The target was a calcium-binding protein from an unclassified Nostoc, or possibly one domain of it.

Target sequence: MNQPDILTDYQIGEDDLAFQKQQLGIDIFNFQKGNSGNLAGNSNVLVLLDSFPNAAAAAKAIADNNAITSDRGLFVYFNTTLGFSRVVFSQDLSDGGAISVLGNLTNQTDPANLALFSSGDFTLT

Starting minibinder sequence: SKEFEKRVKKVIKEIAKAYKETGGDIEKVKEKFKNKYSEKELLNIEDYVSKNPEKYSIEELVYFELYLAVAFNGKLPKTFKEIKEEIKALKQ

Backbone model:
């Protein structure tokens, strides 16, 4: 991905989001899904089941959870302002590092559908 | 880029000015800018301002968030006061 993409038809569980290892600085994905306060460990692909008004608020919720020790990684959250879910890259998940929106999943308008994400939705190439 | 930064500043100011001139009438602002900005441009601008909130006033960012909510969500999910508090948190 270069500039933030708009994906109008992403199908959770059937499609995948592809990322380049060298662009992210990540060799392997480790997936976790849950409310931001319930996650722990060093997983670097986080699907947040709680919703946020912007990416900075979601990143702060991750950083405020002291059980999360991850560095560079991705998170997915439902944006309550925009009404759809987004994929965000963080330079440092545990310390609230610099973030960049990588994808806007504009057809993903139901926050409950985030529970359908699995590790198979994320591919490193 | 420097050119994109100038575009962001222009869009943010245009929306804020329209809210001031209409007395905060979101429907008049929405109609004034109907088809003027693409979804891609608005989302790129949103990404930029969320990373650089110090470059814009609280008022400008609140009005931009109101516009985004109506443009993408079709409704105001929050009060002006709630949006203002979110913007204050974003800035510090």
């Amino acid at each position: 991905m270069n500039q933030p993409d708009i994906l109008t038809d992403y199908q959770i569980g059937e499609d995948d989001l592809a990322f380049q290892k060298q662009q992210l600085g990540i060799d392997i994905f480790n997936f976790q899904k849950g409310n931001s306060g319930n996650l722990a460990g060093n997983s670097n692909v986080l699907v947040l089941l709680d919703s946020f008004p912007n990416a900075a608020a979601a990143a702060k919720a991750i950083a405020d959870n002291n059980a999360i020790t991850s560095d560079r990684g991705l998170f997915v959250y439902f944006n309550t302002t925009l009404g759809f879910s987004r994929v965000v890259f963080s330079q440092d998940l545990s310390d609230g590092g610099a973030i960049s929106v990588l994808g806007n999943l504009t057809n993903q308008t139901d926050p409950a559908n985030l529970a359908l994400f699995s590790s198979g939705d994320f591919t490193l190439t | 880029s420097k050119e994109f930064e100038k575009r962001v500043k222009k869009v943010i100011k245009e929306i804020a000015k329209a809210y001031k001139e209409t007395g905060g009438d979101i429907e008049k602002v929405k109609e004034k800018f109907k088809n003027k900005y693409s979804e891609k441009e608005l989302l790129n601008i949103e990404d930029y301002v969320s990373k650089n909130p110090e470059k814009y006033s609280i008022e400008e960012l609140v009005y931009f968030e109101l516009y985004l909510a109506v443009a993408f969500n079709g409704k105001l999910p929050k009060t002006f006061k709630e949006i203002k508090e979110e913007i204050k948190a974003l800035k510090q």

All structures and binding changes described here were predicted by a computational model, and none was observed experimentally.

The first variant combined N44R and D47R in the binder's third helix, where Asn44 had grazed the target's Pro4 and Asp47 had rested against its Val101. Predicted binding was greatly reduced relative to the starting design, which remained the incumbent. The model could not place the variant reliably. Two added arginines may have been repelled by the target's nearby Arg86, though neither was tested alone.

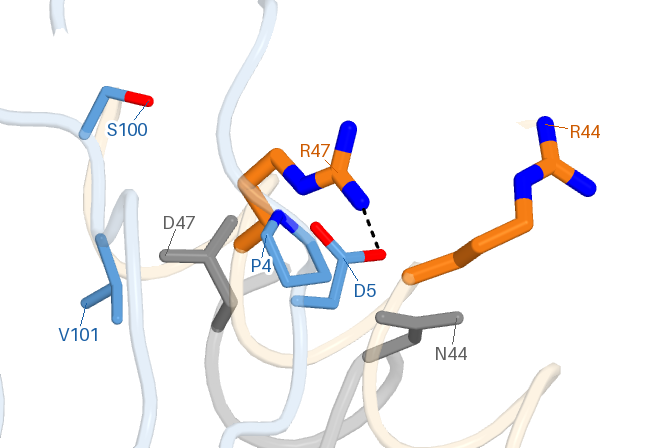
N44R and D47R near the target's Pro4, Asp5, Ser100 and Val101, with old side chains in gray, new ones in orange and target residues in blue. These views use one predicted model apiece and draw its polar contacts as dashes; the text counts only contacts that most of the models share.

Next came K40E, A69H and K78V. The binder's Lys40 had lain against the target's Ile6, Ala69 in the fourth helix had just reached its Thr81, and Lys78, in a loop, had hydrogen-bonded to its Thr80. The combination was computed to be strongly unfavorable and was dropped. No dependable binding mode emerged. Valine cannot supply lysine's side-chain hydrogen bond, which made K78V a plausible but unproven cause.

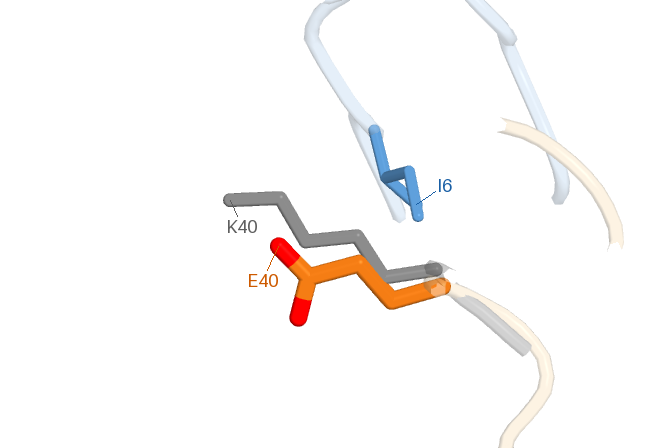
K40E beside the target's Ile6.

A69H was then paired with N73R. Ala69 had only brushed the target's Thr81, while the binder's Asn73 had hydrogen-bonded to the backbone of target Thr80 and contacted Leu82 and Gly83. Predicted binding was essentially unchanged, and the incumbent stayed. His69 settled against Thr81, and Arg73 reproduced the asparagine's contacts. Histidine at 69 thus seemed tolerable, and an unlikely sole cause of the previous result.

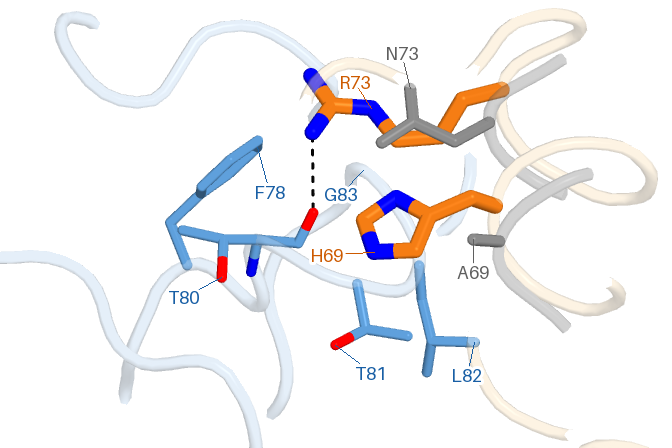
A69H and N73R with the target's Thr80, Thr81, Leu82 and Gly83.

The fourth variant carried L43Y, D47N and E65D. In the binder's third helix, Leu43 had sat among the target's Ile6, Leu82, Phe84 and Asn104, and Asp47 against its Val101. Glu65, in the fourth helix, had hydrogen-bonded to target Thr81. Predicted binding was reduced, so none was kept. The complex was too uncertain to show contacts. Tyrosine may have crowded a largely nonpolar site, or the shorter aspartate may have fallen short of Thr81.

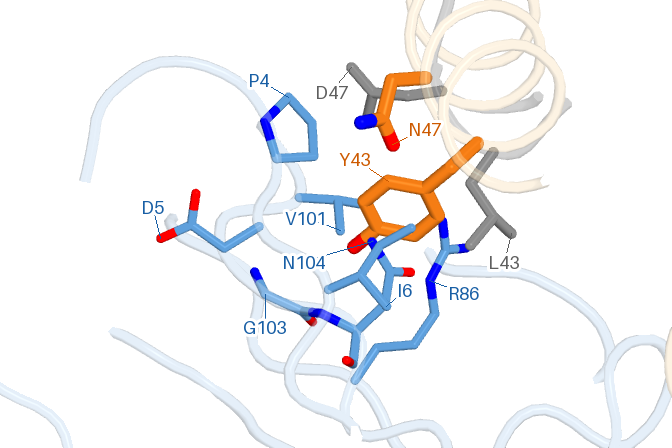
L43Y and D47N overlaid on the earlier design's pose, near the target's Ile6, Arg86, Val101 and Asn104.

E46H changed a single residue in the binder's third helix, a glutamate that had formed a salt bridge with the target's Arg86. It was computed to be strongly favorable, and the variant became the incumbent. His46 hydrogen-bonded to the target's Asn79 and the backbone of Pro53, and nestled against Asn54, Thr81 and Leu82. The binder's Asp47 took over the bridge to Arg86, while its Ser50 and Lys51 reached target Asn54 and Ile99, respectively. Binder Leu43 lost touch with target Phe84, and binder Asn73 lost its bond to Thr80. Histidine probably suited this site because its flat ring can both pack and hydrogen-bond, engaging two target loops while a neighbor preserved the charge pair.

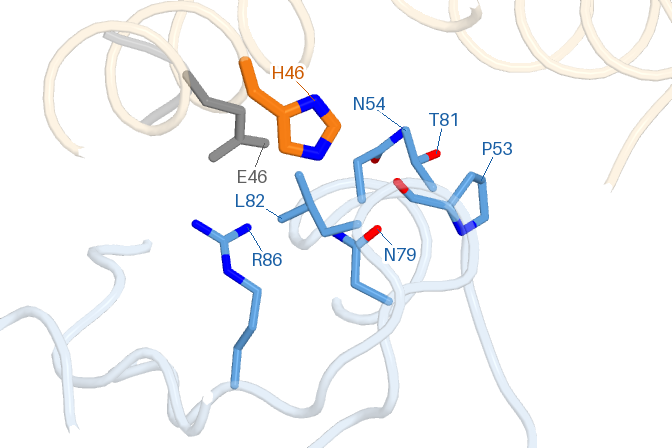
E46H among the target's Pro53, Asn54, Asn79, Thr81, Leu82 and Arg86.

E39K and L43I followed, in the same helix. Glu39 had skimmed the target's Ile6, and Leu43 now touched its Ile6 and Leu82. Predicted binding improved, and both mutations were carried forward. Lys39 made no lasting contact, whereas Ile43 lay against the target's Leu82 and Phe84. The binder's Asn73 gained a bond to the backbone of target Thr81, and its Leu68 left Leu82. Isoleucine's branched shape may have fitted the nonpolar patch better, although the charge reversal could also have contributed.

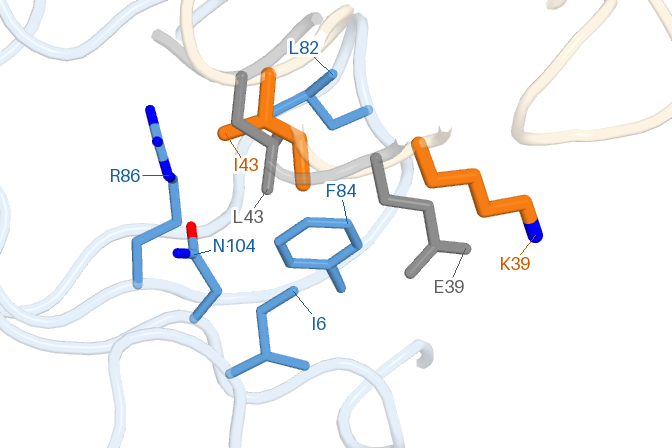
E39K and L43I near the target's Ile6, Leu82 and Phe84.

The seventh variant brought together K40E, K51L and A69M. Lys40 had formed a salt bridge with the target's Asp5 and touched its Ile6. Lys51, in the third helix, had leaned on target Ile99 and bonded to its backbone, and Ala69 still only brushed Thr81. The set was computed to be favorable and became the incumbent. Glu40 stayed against Ile6 without the bridge, Leu51 covered Ile99, and Met69 reached firmly onto Thr81. Added nonpolar contact may have outweighed the lost polar bonds, but the credit could not be divided.

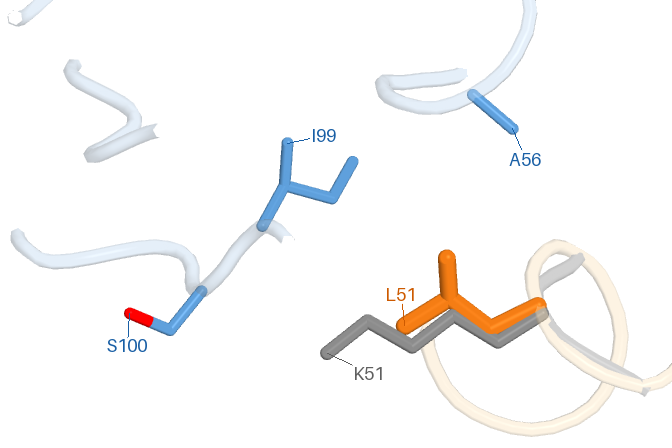
K51L with the target's Ala56, Ile99 and Ser100.

E40D and F72L each put in a smaller side chain. Glu40 had touched the target's Ile6, and Phe72, in the binder's fourth helix, had covered its Leu82 and Phe84. Predicted binding stayed about level, so the incumbent was retained. Asp40 and Leu72 only grazed Ile6 and Leu82, respectively. The binder's Asn73 moved its backbone-directed bond from target Thr81 to Thr80 and closed in on Leu82 and Gly83, perhaps compensating for the missing ring.

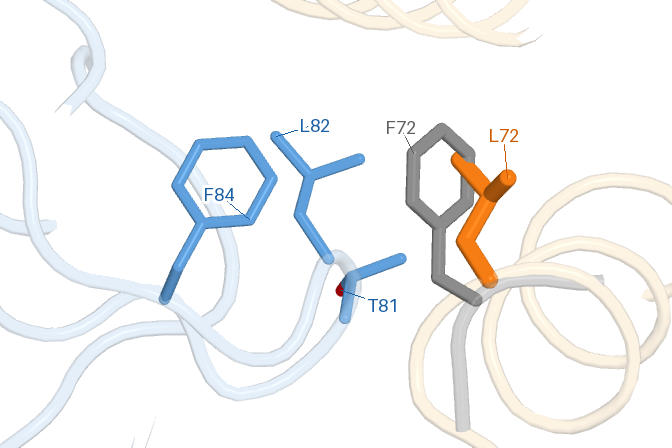
F72L beside the target's Thr81, Leu82 and Phe84.

K30Y and P77N came next. Lys30, in the binder's second helix, had made no regular contact with the target, and Pro77, in a loop, had lightly touched target Thr80. With predicted binding improved, this variant took over as the incumbent. Tyr30 remained out of contact, but Asn77 hydrogen-bonded to the backbone of Thr80. That bond, which proline cannot donate, was the likeliest explanation, though an indirect effect of Tyr30 was not excluded.

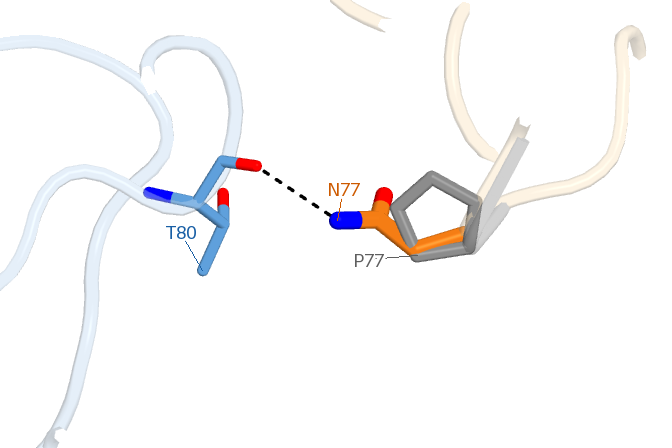
P77N next to the target's Thr80.

The tenth variant combined L68S and E86Y. Leu68, in the binder's fourth helix, had rested on the target's Thr81, and Glu86, in the fifth, on its Pro53. The pair was computed to be highly unfavorable and was discarded. Tyr86 touched both Pro53 and Asn54, but Ser68 fell out of contact, and the binder's Glu65 and Lys78 lost their hydrogen bonds to target Thr81 and Thr80. Either mutation may have loosened the hold on this threonine loop.

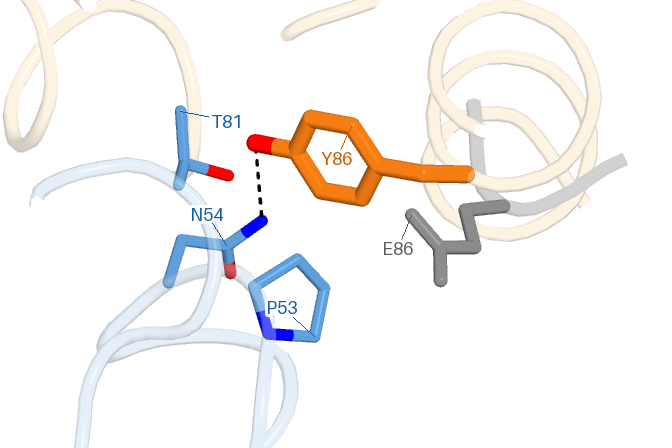
E86Y near the target's Pro53, Asn54 and Thr81.

D47E and E86A altered two acidic binder residues: Asp47, which had been paired with the target's Arg86, and Glu86, which had lain against its Pro53. Predicted binding was sharply reduced, leaving the incumbent in place. Glu47 kept the salt bridge, while Ala86 lost contact and the binder's Lys78 again lost its bond to target Thr80. Since both replacements of Glu86 coincided with that loss, the glutamate may have helped position Lys78, although neither was tested alone.

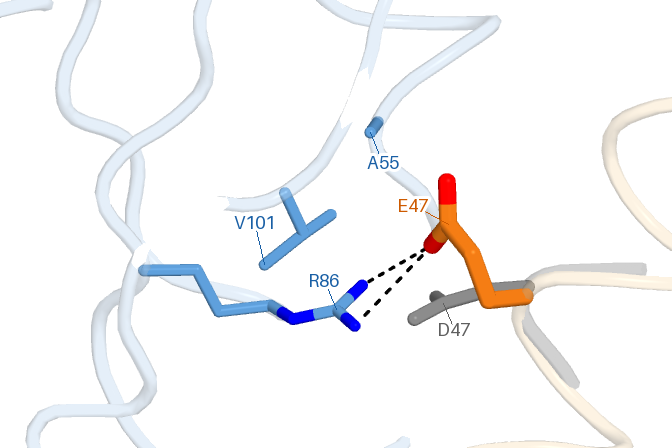
D47E with the target's Ala55, Arg86 and Val101.

Another variant carried E40K, D47Y and E65Y. In the incumbent, Glu40 only skimmed the target's Gln3, Asp47 bridged to its Arg86, and Glu65 hydrogen-bonded to its Thr81. The mutations were computed to be very unfavorable and were not kept. Lys40 touched target Ile6. Tyr47 spread over Met1, Ser100 and Val101 and bonded to the backbone of Ile99, and Tyr65 bonded to Asn54 while resting on Thr81. These gains apparently did not replace the salt bridge, the Thr81 bond and the contact between binder Ile43 and target Leu82, all of which disappeared.

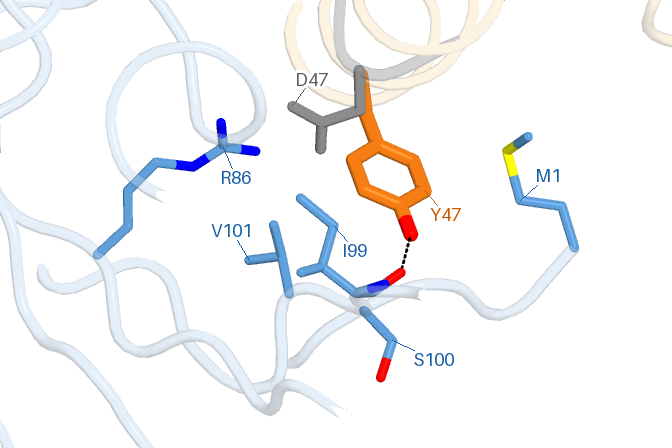
D47Y among the target's Met1, Arg86, Ile99, Ser100 and Val101.

F4I and F72H replaced two binder phenylalanines. Phe4, in the first helix, had no consistent target contact, while Phe72 covered the target's Leu82 and Phe84. Predicted binding was reduced, and the incumbent stood. His72 touched only Leu82, and the binder's Asn73 switched from the backbone of target Thr81 to that of Thr80. Leucine had also given up Phe84 without a net cost, so histidine's polarity was a likelier problem than the lost contact. Ile4 made no steady contact but could have affected the binder's fold.

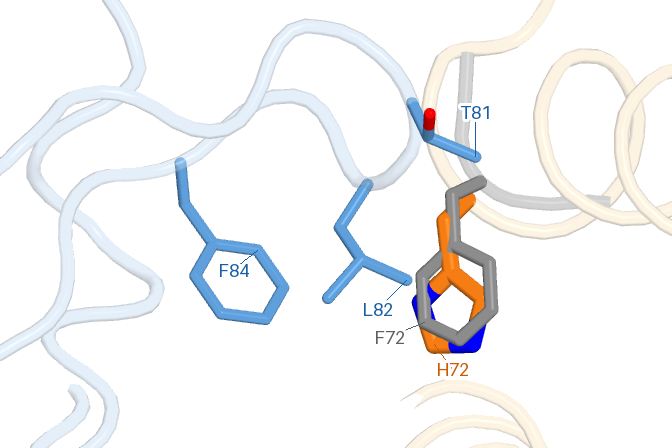
F72H beside the target's Thr81, Leu82 and Phe84.

F72L was tried again, now with N77D. Phe72 had spanned the target's Leu82 and Phe84, and Asn77 had bonded to the backbone of its Thr80. The pair was computed to be roughly neutral and was not adopted. Leu72 kept Leu82, and Asp77 lost contact. The binder's Asn73 left target Thr81, bonded to the Thr80 backbone, and both touched Leu82 and made a backbone-to-backbone bond with it, which may have offset the losses.

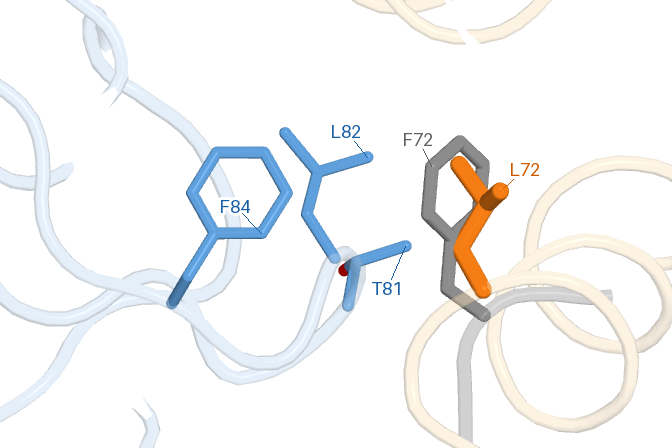
F72L with the target's Thr81, Leu82 and Phe84.

The fifteenth variant joined F4Y, L68R and F72Y. Phe4 had no regular target partner, Leu68 had lain on the target's Thr81, and Phe72 on its Leu82 and Phe84. Predicted binding was greatly reduced, and all three were dropped. The model found no trustworthy arrangement for the complex. Burying a charge at 68 or a hydroxyl at 72 could have been costly, but the effects were inseparable.

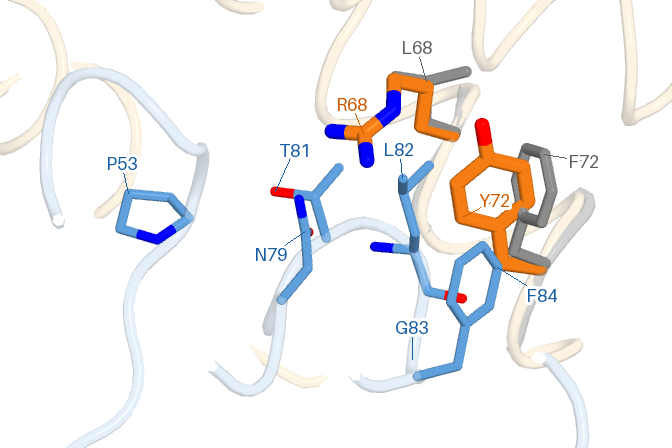
L68R and F72Y superimposed on the earlier design's pose, near the target's Pro53, Thr81, Leu82 and Phe84.

I43E, S50N and K78P were then applied together. Ile43 had contacted the target's Leu82 and Phe84, Ser50 in the same helix its Asn54, and Lys78 had hydrogen-bonded to its Thr80. This was computed to be strongly unfavorable, so the incumbent held. The variant's position on the target was unresolved. A carboxylate facing a nonpolar patch was one likely liability, and proline, which removes the lysine's bond and stiffens the loop, was another.

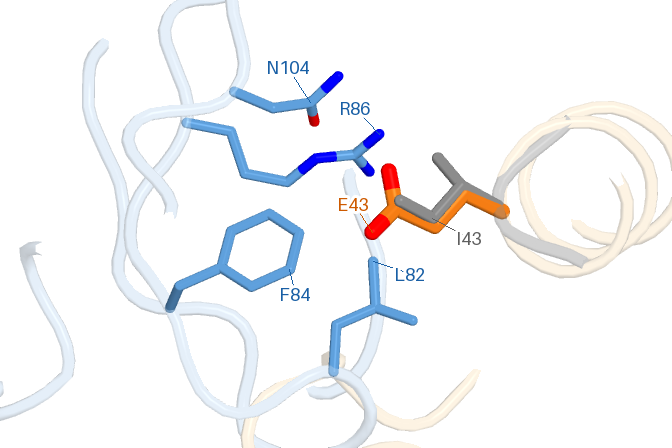
I43E laid onto the earlier design's pose, near the target's Leu82, Phe84, Arg86 and Asn104.

E40R was coupled with F72I. Glu40 had made glancing contact with the target's Gln3, and Phe72 had covered its Leu82 and Phe84. Predicted binding hardly changed, and the incumbent was kept. Arg40 bonded to the backbone of target Pro4 and touched Ile6, while Ile72 held only Leu82. The binder's Asn73 drew against target Thr81 and Leu82 and gained a bond to the Thr80 backbone as binder Asn77 lost its own. Position 40 seemed to accept either charge, and position 72 a smaller nonpolar residue.

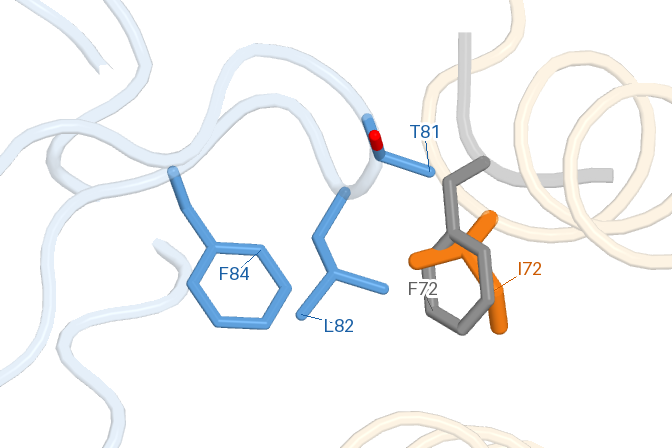
F72I next to the target's Thr81, Leu82 and Phe84.

I43L restored the starting leucine, accompanied by N44T. Ile43 had lain against the target's Leu82 and Phe84, and Asn44 had hydrogen-bonded to its Gln3. The pair was computed to be unfavorable and was set aside. Leu43 reached only Leu82, and Thr44 merely brushed target Met1. This agreed with the earlier hint that isoleucine fitted better, although the lost Gln3 bond could equally have been responsible.

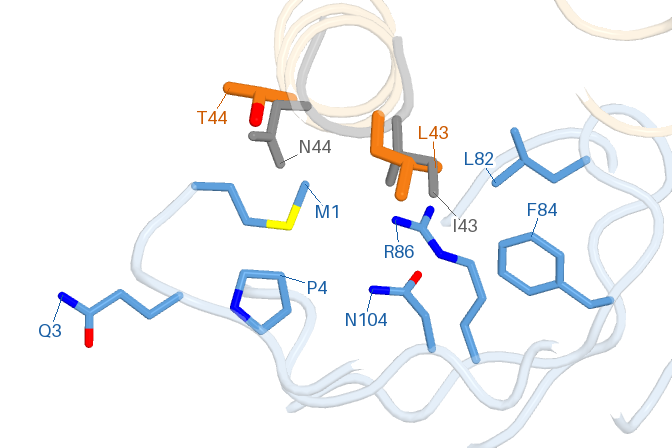
I43L and N44T near the target's Met1, Gln3, Leu82 and Phe84.

The best design overall was the ninth variant, which carried K30Y, E39K, K40E, L43I, E46H, K51L, A69M and P77N. Its predicted binding was greatly improved over the start, and its interface was modelled with confidence.

Final sequence: SKEFEKRVKKVIKEIAKAYKETGGDIEKVYEKFKNKYSKEELINIHDYVSLNPEKYSIEELVYFELYLMVAFNGKLNKTFKEIKEEIKALKQ

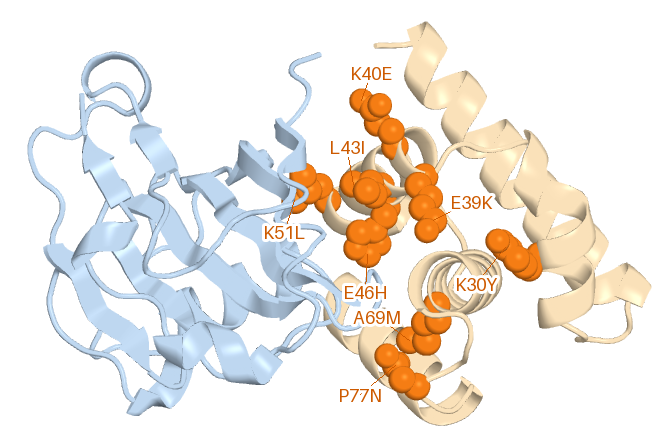
The whole final complex, with the target in pale blue, the binder in pale orange and side chains that differ from the start as orange spheres.

The predictions favored a binder that surrounded the target's Thr80–Phe84 stretch with its third and fourth helices and the following loop. The clearest preference was for histidine at binder position 46, bonding to target Asn79 and the Pro53 backbone. The rest was inferred from combined mutations. The target's Leu82 and Phe84 favored nonpolar partners, with isoleucine at binder position 43 and phenylalanine, leucine or isoleucine at 72. Binder Leu51 suited target Ile99, and binder Leu68 and Met69 suited target Thr81.

Around that core, the favored polar pairings were binder Asp47 with target Arg86, Glu65 with Thr81, Lys78 with Thr80 and Asn44 with Gln3. Binder Asn73 and Asn77 shared the backbone of the threonine loop and appeared able to cover for each other, binder Glu86 lay against target Pro53, and position 40 was permissive. The predictions argued against polar or charged side chains at binder positions 43, 68 and 72, and against replacing Asp47, Glu65, Lys78 or Glu86, even where a larger residue offered new contacts.